The target is the large ribosomal subunit protein mL53 from Digenea.

Target sequence: MSFQKSWRLPRSIKYFRSPLAVDDSRISKAILKQLNFKPVIKMSFRFNPLLQKTESIRQFCSIISDPKWRTSNTNLIIKINVLSDNSPPEIEVSYDNGRILILKTENLSLRETIEIIITHTGTIMAE

Starting binder sequence: GEEEEEEISAKELLFFLADLFFGGDFEVDEETLKALFKRMMSDGNLSPEERELARFLLREYRRRIRRRRQQ

The two are predicted to dock like this:
């Protein structure tokens, strides 16, 4: 963002560690290193963060918001739609070969969500 | 099962919203945003600094919406 001066955290805030980022024993650095967004054009998130079944999509959204992913994948488009209704949480991953993965995350843990994306992306790359 | 164990905390919600602003490309309507901020401010254990961040994010969102309507 070229206008980050108006969007920067106040200097009185000392917390850059997001509580929504991976801060638990369920996700290791090794799993995150397997994420490869090279064949990915776009990731679209749709969810209501107040619903009980949105913890995993919320946490993954926080992980992917780290600018390092866009820095290493400059054409990656990340779109996040925060909803107010009871629509089930959903991730849509669009690949450069025209295929689309639709992930309904309401019954998936964060680890399961990441593992599905890793596996499916690996399949796309092996084609 | 009780409902408390599955609810997002005010601090978690605050930093989720802050992460969205750093990411830059998100959509939320005003009703949803008001509900999120009401949740954070009424039941949260936010520090004064965290409350300041919450008010800042709300102002930045509203400023963005005003600019779109003027264009």
């Amino acid at each position: 963002m070229s206008f980050q001066k108006s969007w920067r955290l106040p200097r009185s805030i000392k917390y850059f560690r997001s509580p929504l980022a991976v801060d638990d024993s369920r996700i290791s650095k090794a799993i995150l290193k397997q994420l490869n967004f090279k064949p990915v054009i776009k990731m679209s998130f749709r969810f209501n963060p107040l619903l009980q079944k949105t913890e995993s999509i919320r946490q993954f959204c926080s992980i992917i918001s780290d600018p390092k992913w866009r820095t290493s994948n400059t054409n990656l488009i990340i779109k996040i739609n925060v909803l107010s209704d009871n629509s089930p949480p959903e991730i849509e991953v669009s690949y450069d070969n025209g295929r689309i993965l639709i992930l309904k995350t309401e019954n998936l843990s964060l680890r399961e969500t990441i593992e599905i994306i890793i596996t499916h992306t690996g399949t796309i790359m092996a084609e | 099962g009780e409902e408390e164990e599955e609810e997002i905390s005010a601090k978690e919600l605050l930093f989720f919203l802050a992460d969205l602003f750093f990411g830059g490309d998100f959509e939320v309507d005003e009703e949803t945003l008001k509900a999120l901020f009401k949740r954070m401010m009424s039941d949260g254990n936010l520090s004064p600094e965290e409350r300041e961040l919450a008010r800042f994010l709300l102002r930045e969102y509203r400023r963005r919406i005003r600019r779109r309507r003027q264009q």

Every structure and binding outcome here is a prediction from computed target–binder complexes, not a measurement.

The first mutant carries two binder swaps, F16H and R64V, and predicted binding is reduced. F16, in helix 1, normally rests against target F47, P49 and R58, while R64 in helix 3 has no stable contact. The mutant cannot be placed reliably. Putting polar histidine on a largely nonpolar patch is the likelier cause, though the swaps are not separated.

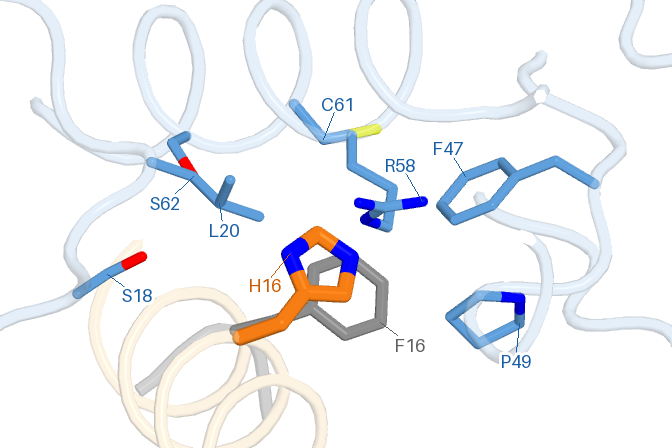
F16H near target F47, P49 and R58, with the old side chain gray, the new one orange and target residues blue. Only one of the repeated predictions is pictured each time, with dashes for its possible hydrogen bonds; the description keeps to bonds found in a majority of the models.

With I8Y, the modelled interface deteriorates sharply. I8 lies in the loop before helix 1, touching target L50 and R58. Tyrosine leaves the binder without a dependable placement, suggesting that its ring is too bulky here.

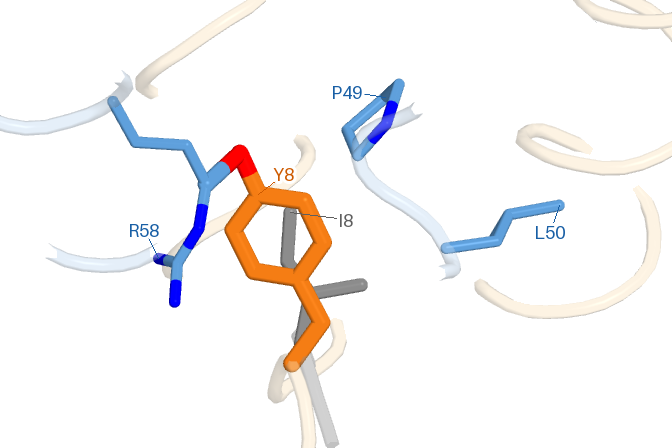
I8Y beside target P49, L50 and R58.

F16I makes the binder much less likely to bind, by the model. No trustworthy complex emerges. Isoleucine is still hydrophobic, so the patch at target F47, P49 and R58 probably needs the broad, flat ring of phenylalanine as well.

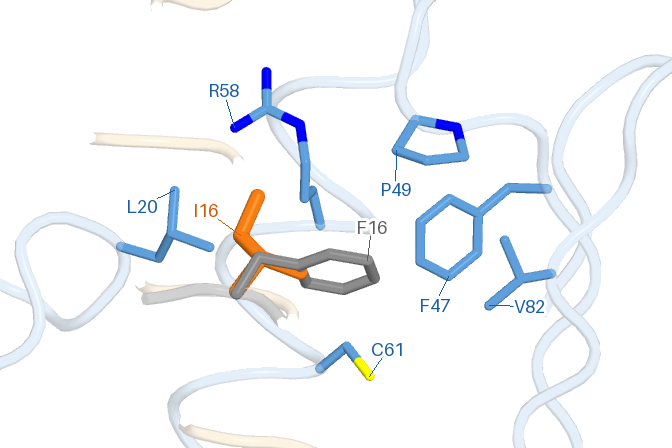
F16I among target F47, P49, R58 and C61.

Pairing I8V with D29R leaves predicted binding essentially unchanged. Valine keeps the contacts with target L50 and R58, so a slightly smaller branched side chain appears acceptable. Loop position 29 stays off the target with either charge. The parent sequence, our best design so far, remains the starting one.

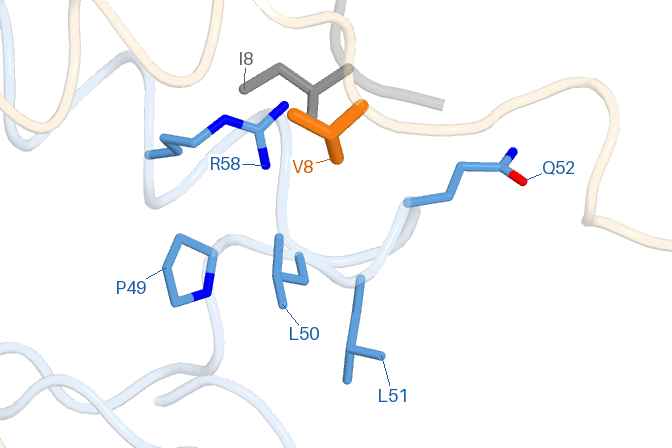
I8V next to target L50 and R58.

G23Y with L36I is about level with the parent sequence by the score. In helix 1, glycine only grazes target R70, whereas tyrosine reaches target S65 and P67 and forms a backbone hydrogen bond to R70. In helix 2, position 36 keeps target L50 but loses P49, and binder D25 loses its backbone bond to target I80. Gains and losses may cancel.

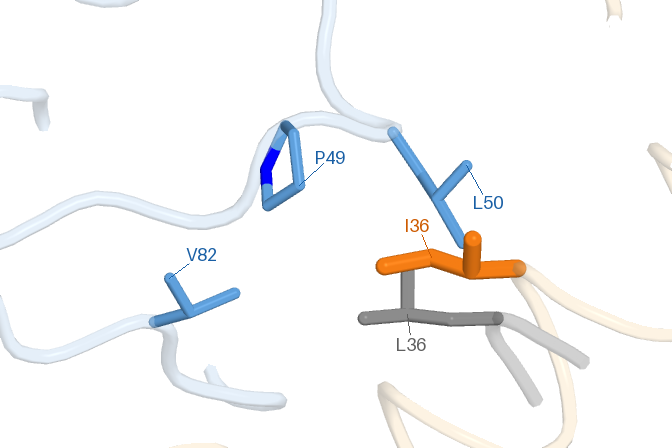
L36I with target P49, L50 and V82.

The next mutant is E27N, and predicted binding is greatly improved. This loop residue pairs its backbone with target strand residues I80 and V82. Asparagine preserves that pairing and adds a hydrogen bond to target N81, which glutamate merely touched. The shorter, neutral amide plausibly suits this neighbor better, although the binder also shifts as a whole. This mutant becomes the parent sequence.

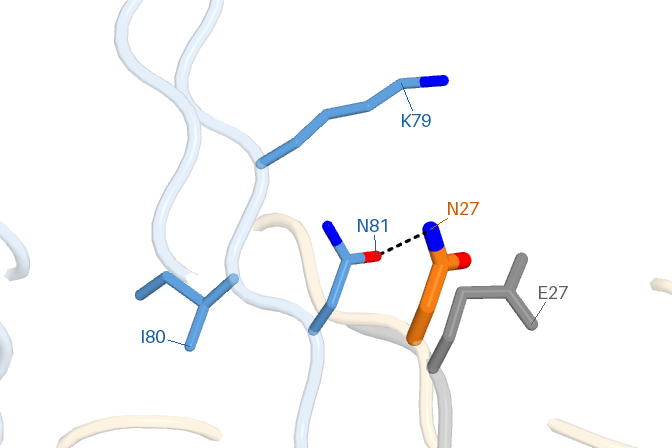
E27N alongside target K79, I80 and N81.

G23M makes no appreciable difference to predicted binding and is not kept. Methionine retains the backbone bond to target R70 that glycine now makes, and adds packing against target S65, I78 and I80. Meanwhile binder E6, D19 and F56 lose packing contacts, which may offset the extra burial.

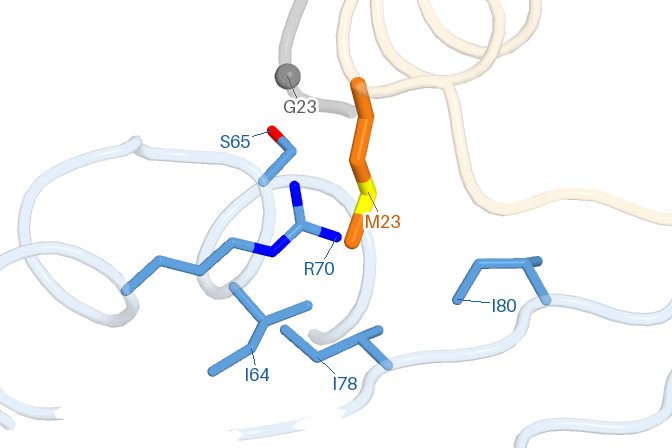
G23M near target S65, R70, I78 and I80.

Combining L13F and L36K gives a mutant far inferior by the score. In the parent sequence both leucines touch target P49, and L36 also meets target L50. The mutant has no reliable placement. Crowding by phenylalanine, a charge on this nonpolar loop, or both could be responsible.

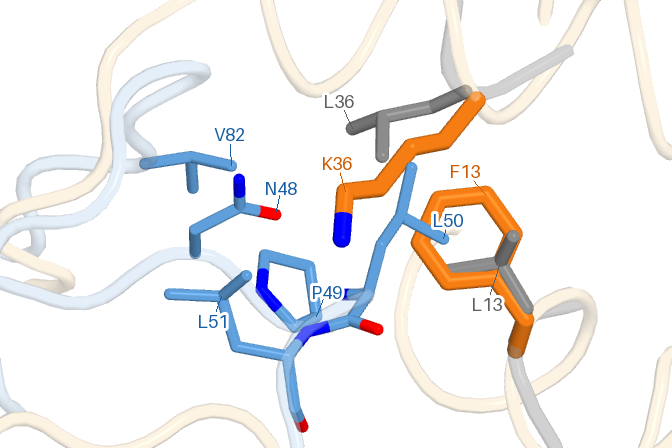
L36K and L13F around target P49 and L50.

With A35R and L53F together, the modelled interface improves. Position 53, in helix 3, trades target I13 for target W7, where two aromatic rings can pack together. R35 in helix 2 only brushes target S84, which alanine did not contact, and binder D25 gains packing on target I78. The aromatic contact is an appealing explanation, but neither swap is tested alone. Both enter the parent sequence.

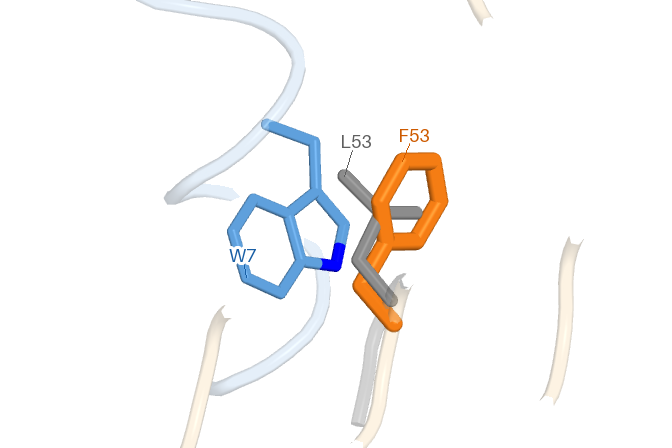
L53F beside target W7.

Predicted binding is strongly reduced by I8Y plus R39N. Tyrosine still touches target L50 and R58 and hydrogen-bonds to the backbone of target P49, while position 39 in helix 2 stays against L50. However, the binder shifts, and its D25 loses both a salt bridge to target R70 and packing on target I78. A local gain may come at a distant cost.

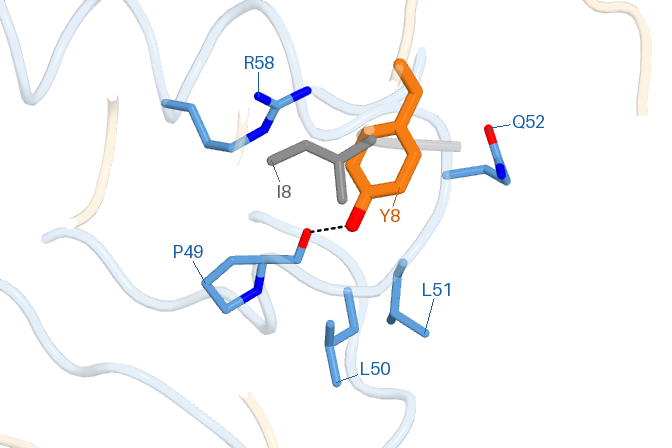
I8Y with target P49, L50, Q52 and R58.

A mutant with I8Y and T32A is much less likely to bind, by the model, and cannot be positioned with confidence. T32 in helix 2 ordinarily touches target V82, L83 and S84 and hydrogen-bonds to S84. Alanine lacks the necessary hydroxyl, but its effect cannot be separated from that of the tyrosine.

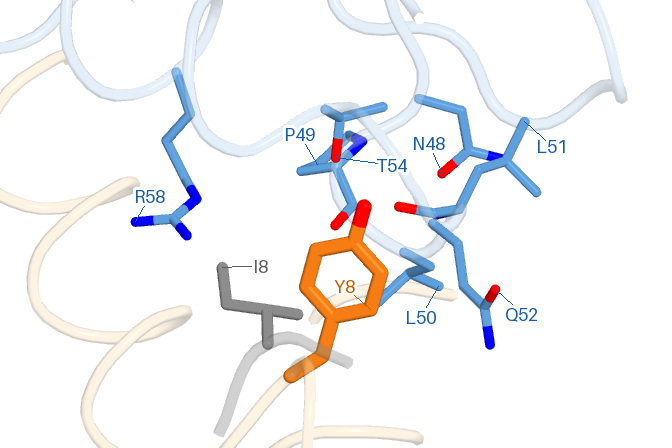
I8Y near target P49, L50, T54 and R58.

When F26V accompanies E50M, the modelled interface deteriorates badly. Loop residue 26 only skims target I80 before, and I80 and V82 after; position 50 in helix 3 stays clear of the target. These contacts explain little, although neighboring binder D25 again loses its links to target R70 and I78.

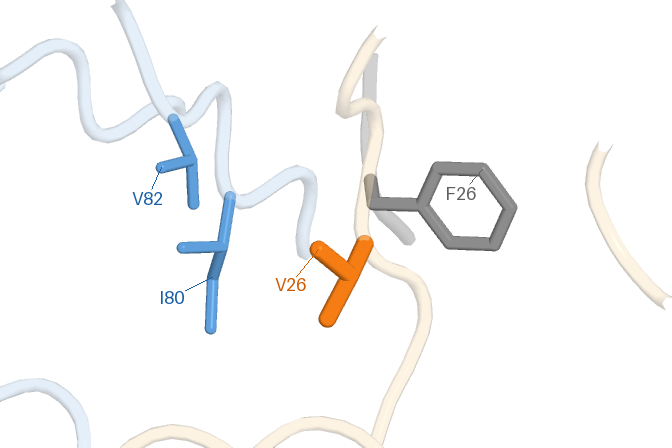
F26V next to target I80 and V82.

E5Y with D19N greatly reduces predicted binding. E5, in the opening loop, hydrogen-bonds to the backbone of target K53, T54 and E55; tyrosine keeps only packing on K53. In helix 1, D19 hydrogen-bonds to target S62, whereas asparagine makes just glancing contact. The binder shifts. Both carboxylates may serve as anchoring hydrogen-bond acceptors, though their contributions are not separated.

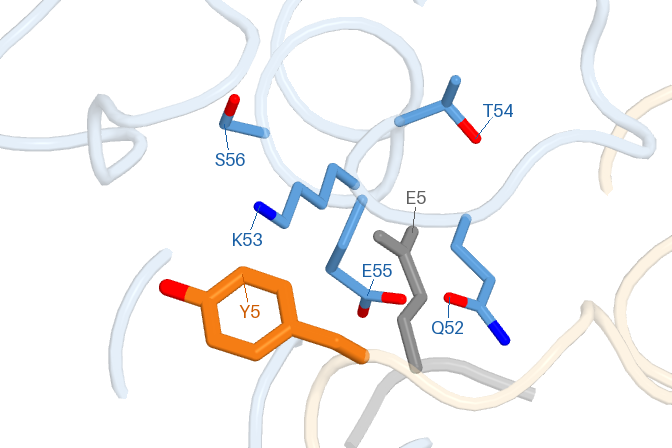
E5Y beside target K53, T54 and E55.

The L13I and F26H mutant is inferior by the score. Isoleucine loses the contact with target P49, while histidine packs against target K79 and I80 and hydrogen-bonds to the I80 backbone. As the binder moves, its I8, F16 and D19 lose contacts with target L50, R58 and S62, respectively. Those losses seem to outweigh the gains along the strand.

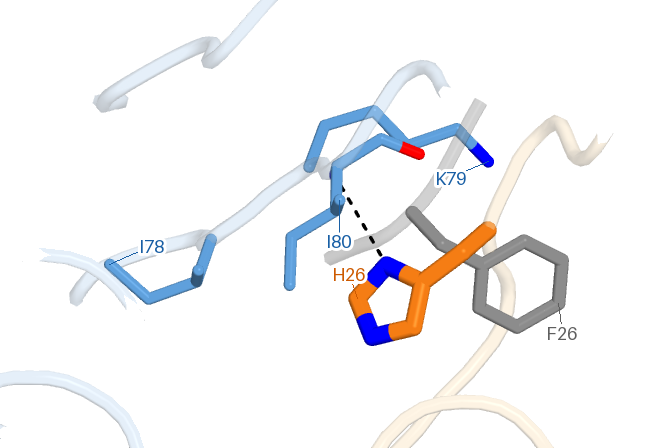
F26H alongside target I78, K79 and I80.

Two helix 1 swaps, E12R and F22Y, make the binder far less likely to bind, by the model. E12 hardly reaches target R58; arginine forms a salt bridge with target E55 but lies near the like-charged R58. Position 22 moves from target R8 to target F3. The binder shifts, and its D25 loses the backbone bond to target I80, so weakened strand pairing may contribute.

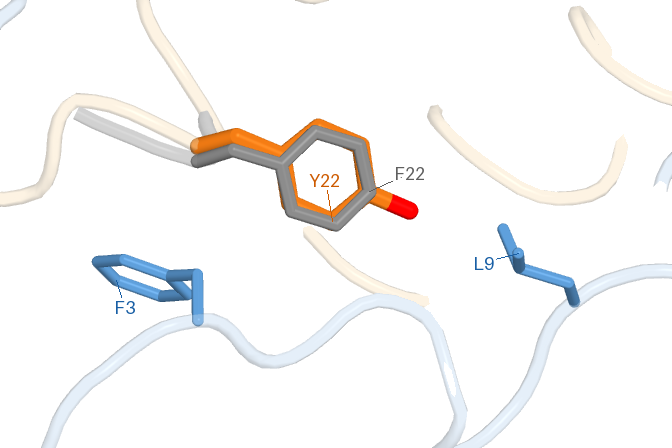
F22Y near target F3 and L9.

I8Y alone, now on the current parent sequence, sharply reduces predicted binding. The packing against target L50 and R58 gives way to an uncertain placement. Since every mutant with this swap fares badly while the one with valine holds level, this site appears to favor a compact aliphatic side chain.

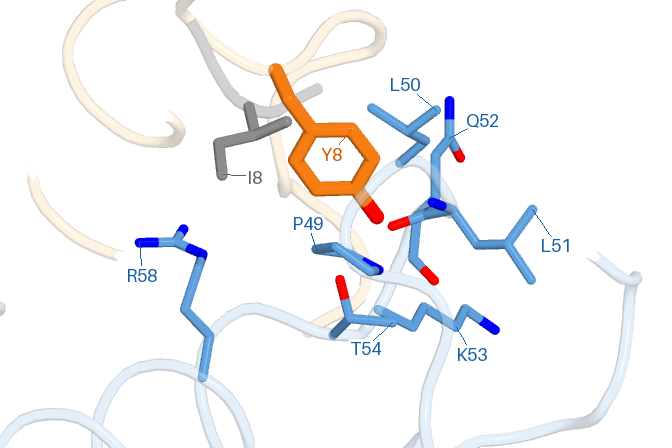
I8Y among target P49, L50, Q52 and R58.

With E12P, the modelled interface deteriorates. The faint contact with target R58 disappears, while binder E5 and E6 gain contacts, so the contact changes hardly account for the result. Proline lacks a backbone NH and may distort helix 1.

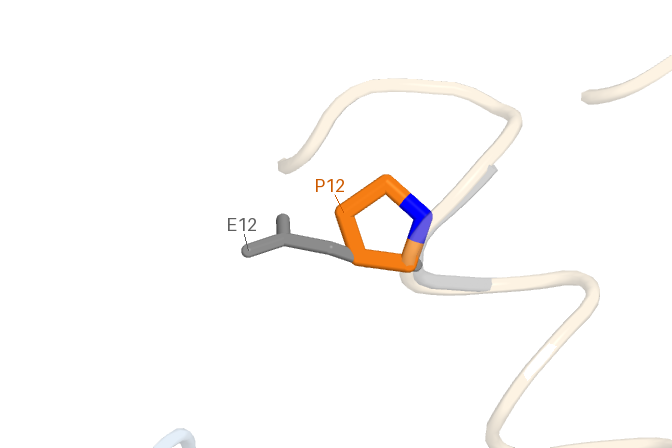
E12P on the binder, with no target residue close enough to be drawn.

L36I alone is far inferior by the score. Isoleucine still touches target P49 and L50, but binder L13 moves from P49 to L50, binder T32 loses its hydrogen bond to target S84, and binder D25 leaves target I78. Branching nearer the backbone may disturb the surrounding packing. The same swap was tolerated alongside G23Y in an earlier parent sequence, so its cost seems to depend on context.

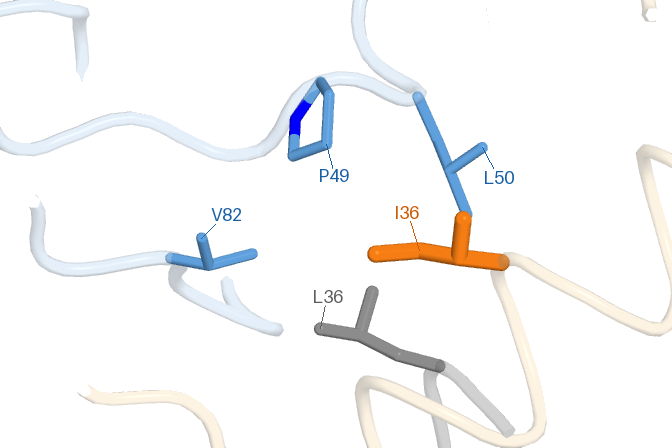
L36I against target P49, L50 and V82.

The best design overall carries E27N, A35R and L53F. Its predicted binding is greatly improved over the start, and its interface is modelled with confidence.

Final binder sequence: GEEEEEEISAKELLFFLADLFFGGDFNVDEETLKRLFKRMMSDGNLSPEEREFARFLLREYRRRIRRRRQQ

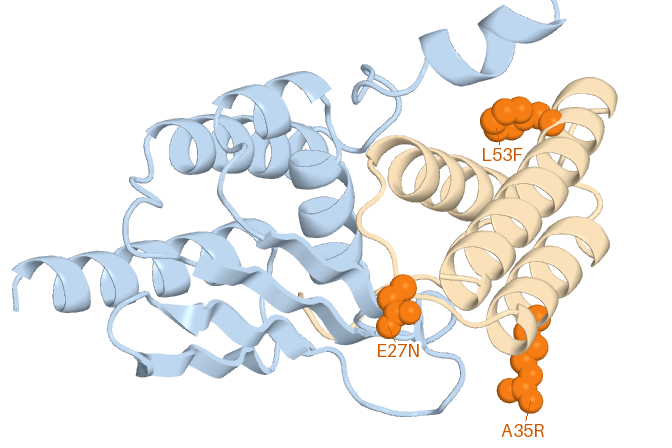
The final complex, with the target pale blue, the binder pale orange and side chains that differ from the start as orange spheres.

For this target, the predictions favor a closely fitted hydrophobic cluster around its F47, P49, L50 and R58. On the binder, that means phenylalanine at 16, a compact branched residue at 8, and preferably leucines at 13 and 36. They also favor backbone pairing of binder positions 25 and 27 with target I80 and V82, with asparagine at 27 bonding to target N81, the clearest single gain. Phenylalanine at 53 against target W7 is favored in combination with R35.

The polar anchors seem worth preserving: binder E5 to the target backbone at 53–55, D19 to target S62, D25 to target R70 and T32 to target S84, although none is tested alone. The predictions argue against tyrosine at binder position 8, isoleucine at 16 and proline at 12, and, less directly, against histidine at 16 and lysine at 36. Larger side chains at 23 bring no net benefit, and a new contact is generally a poor trade if it displaces these anchors.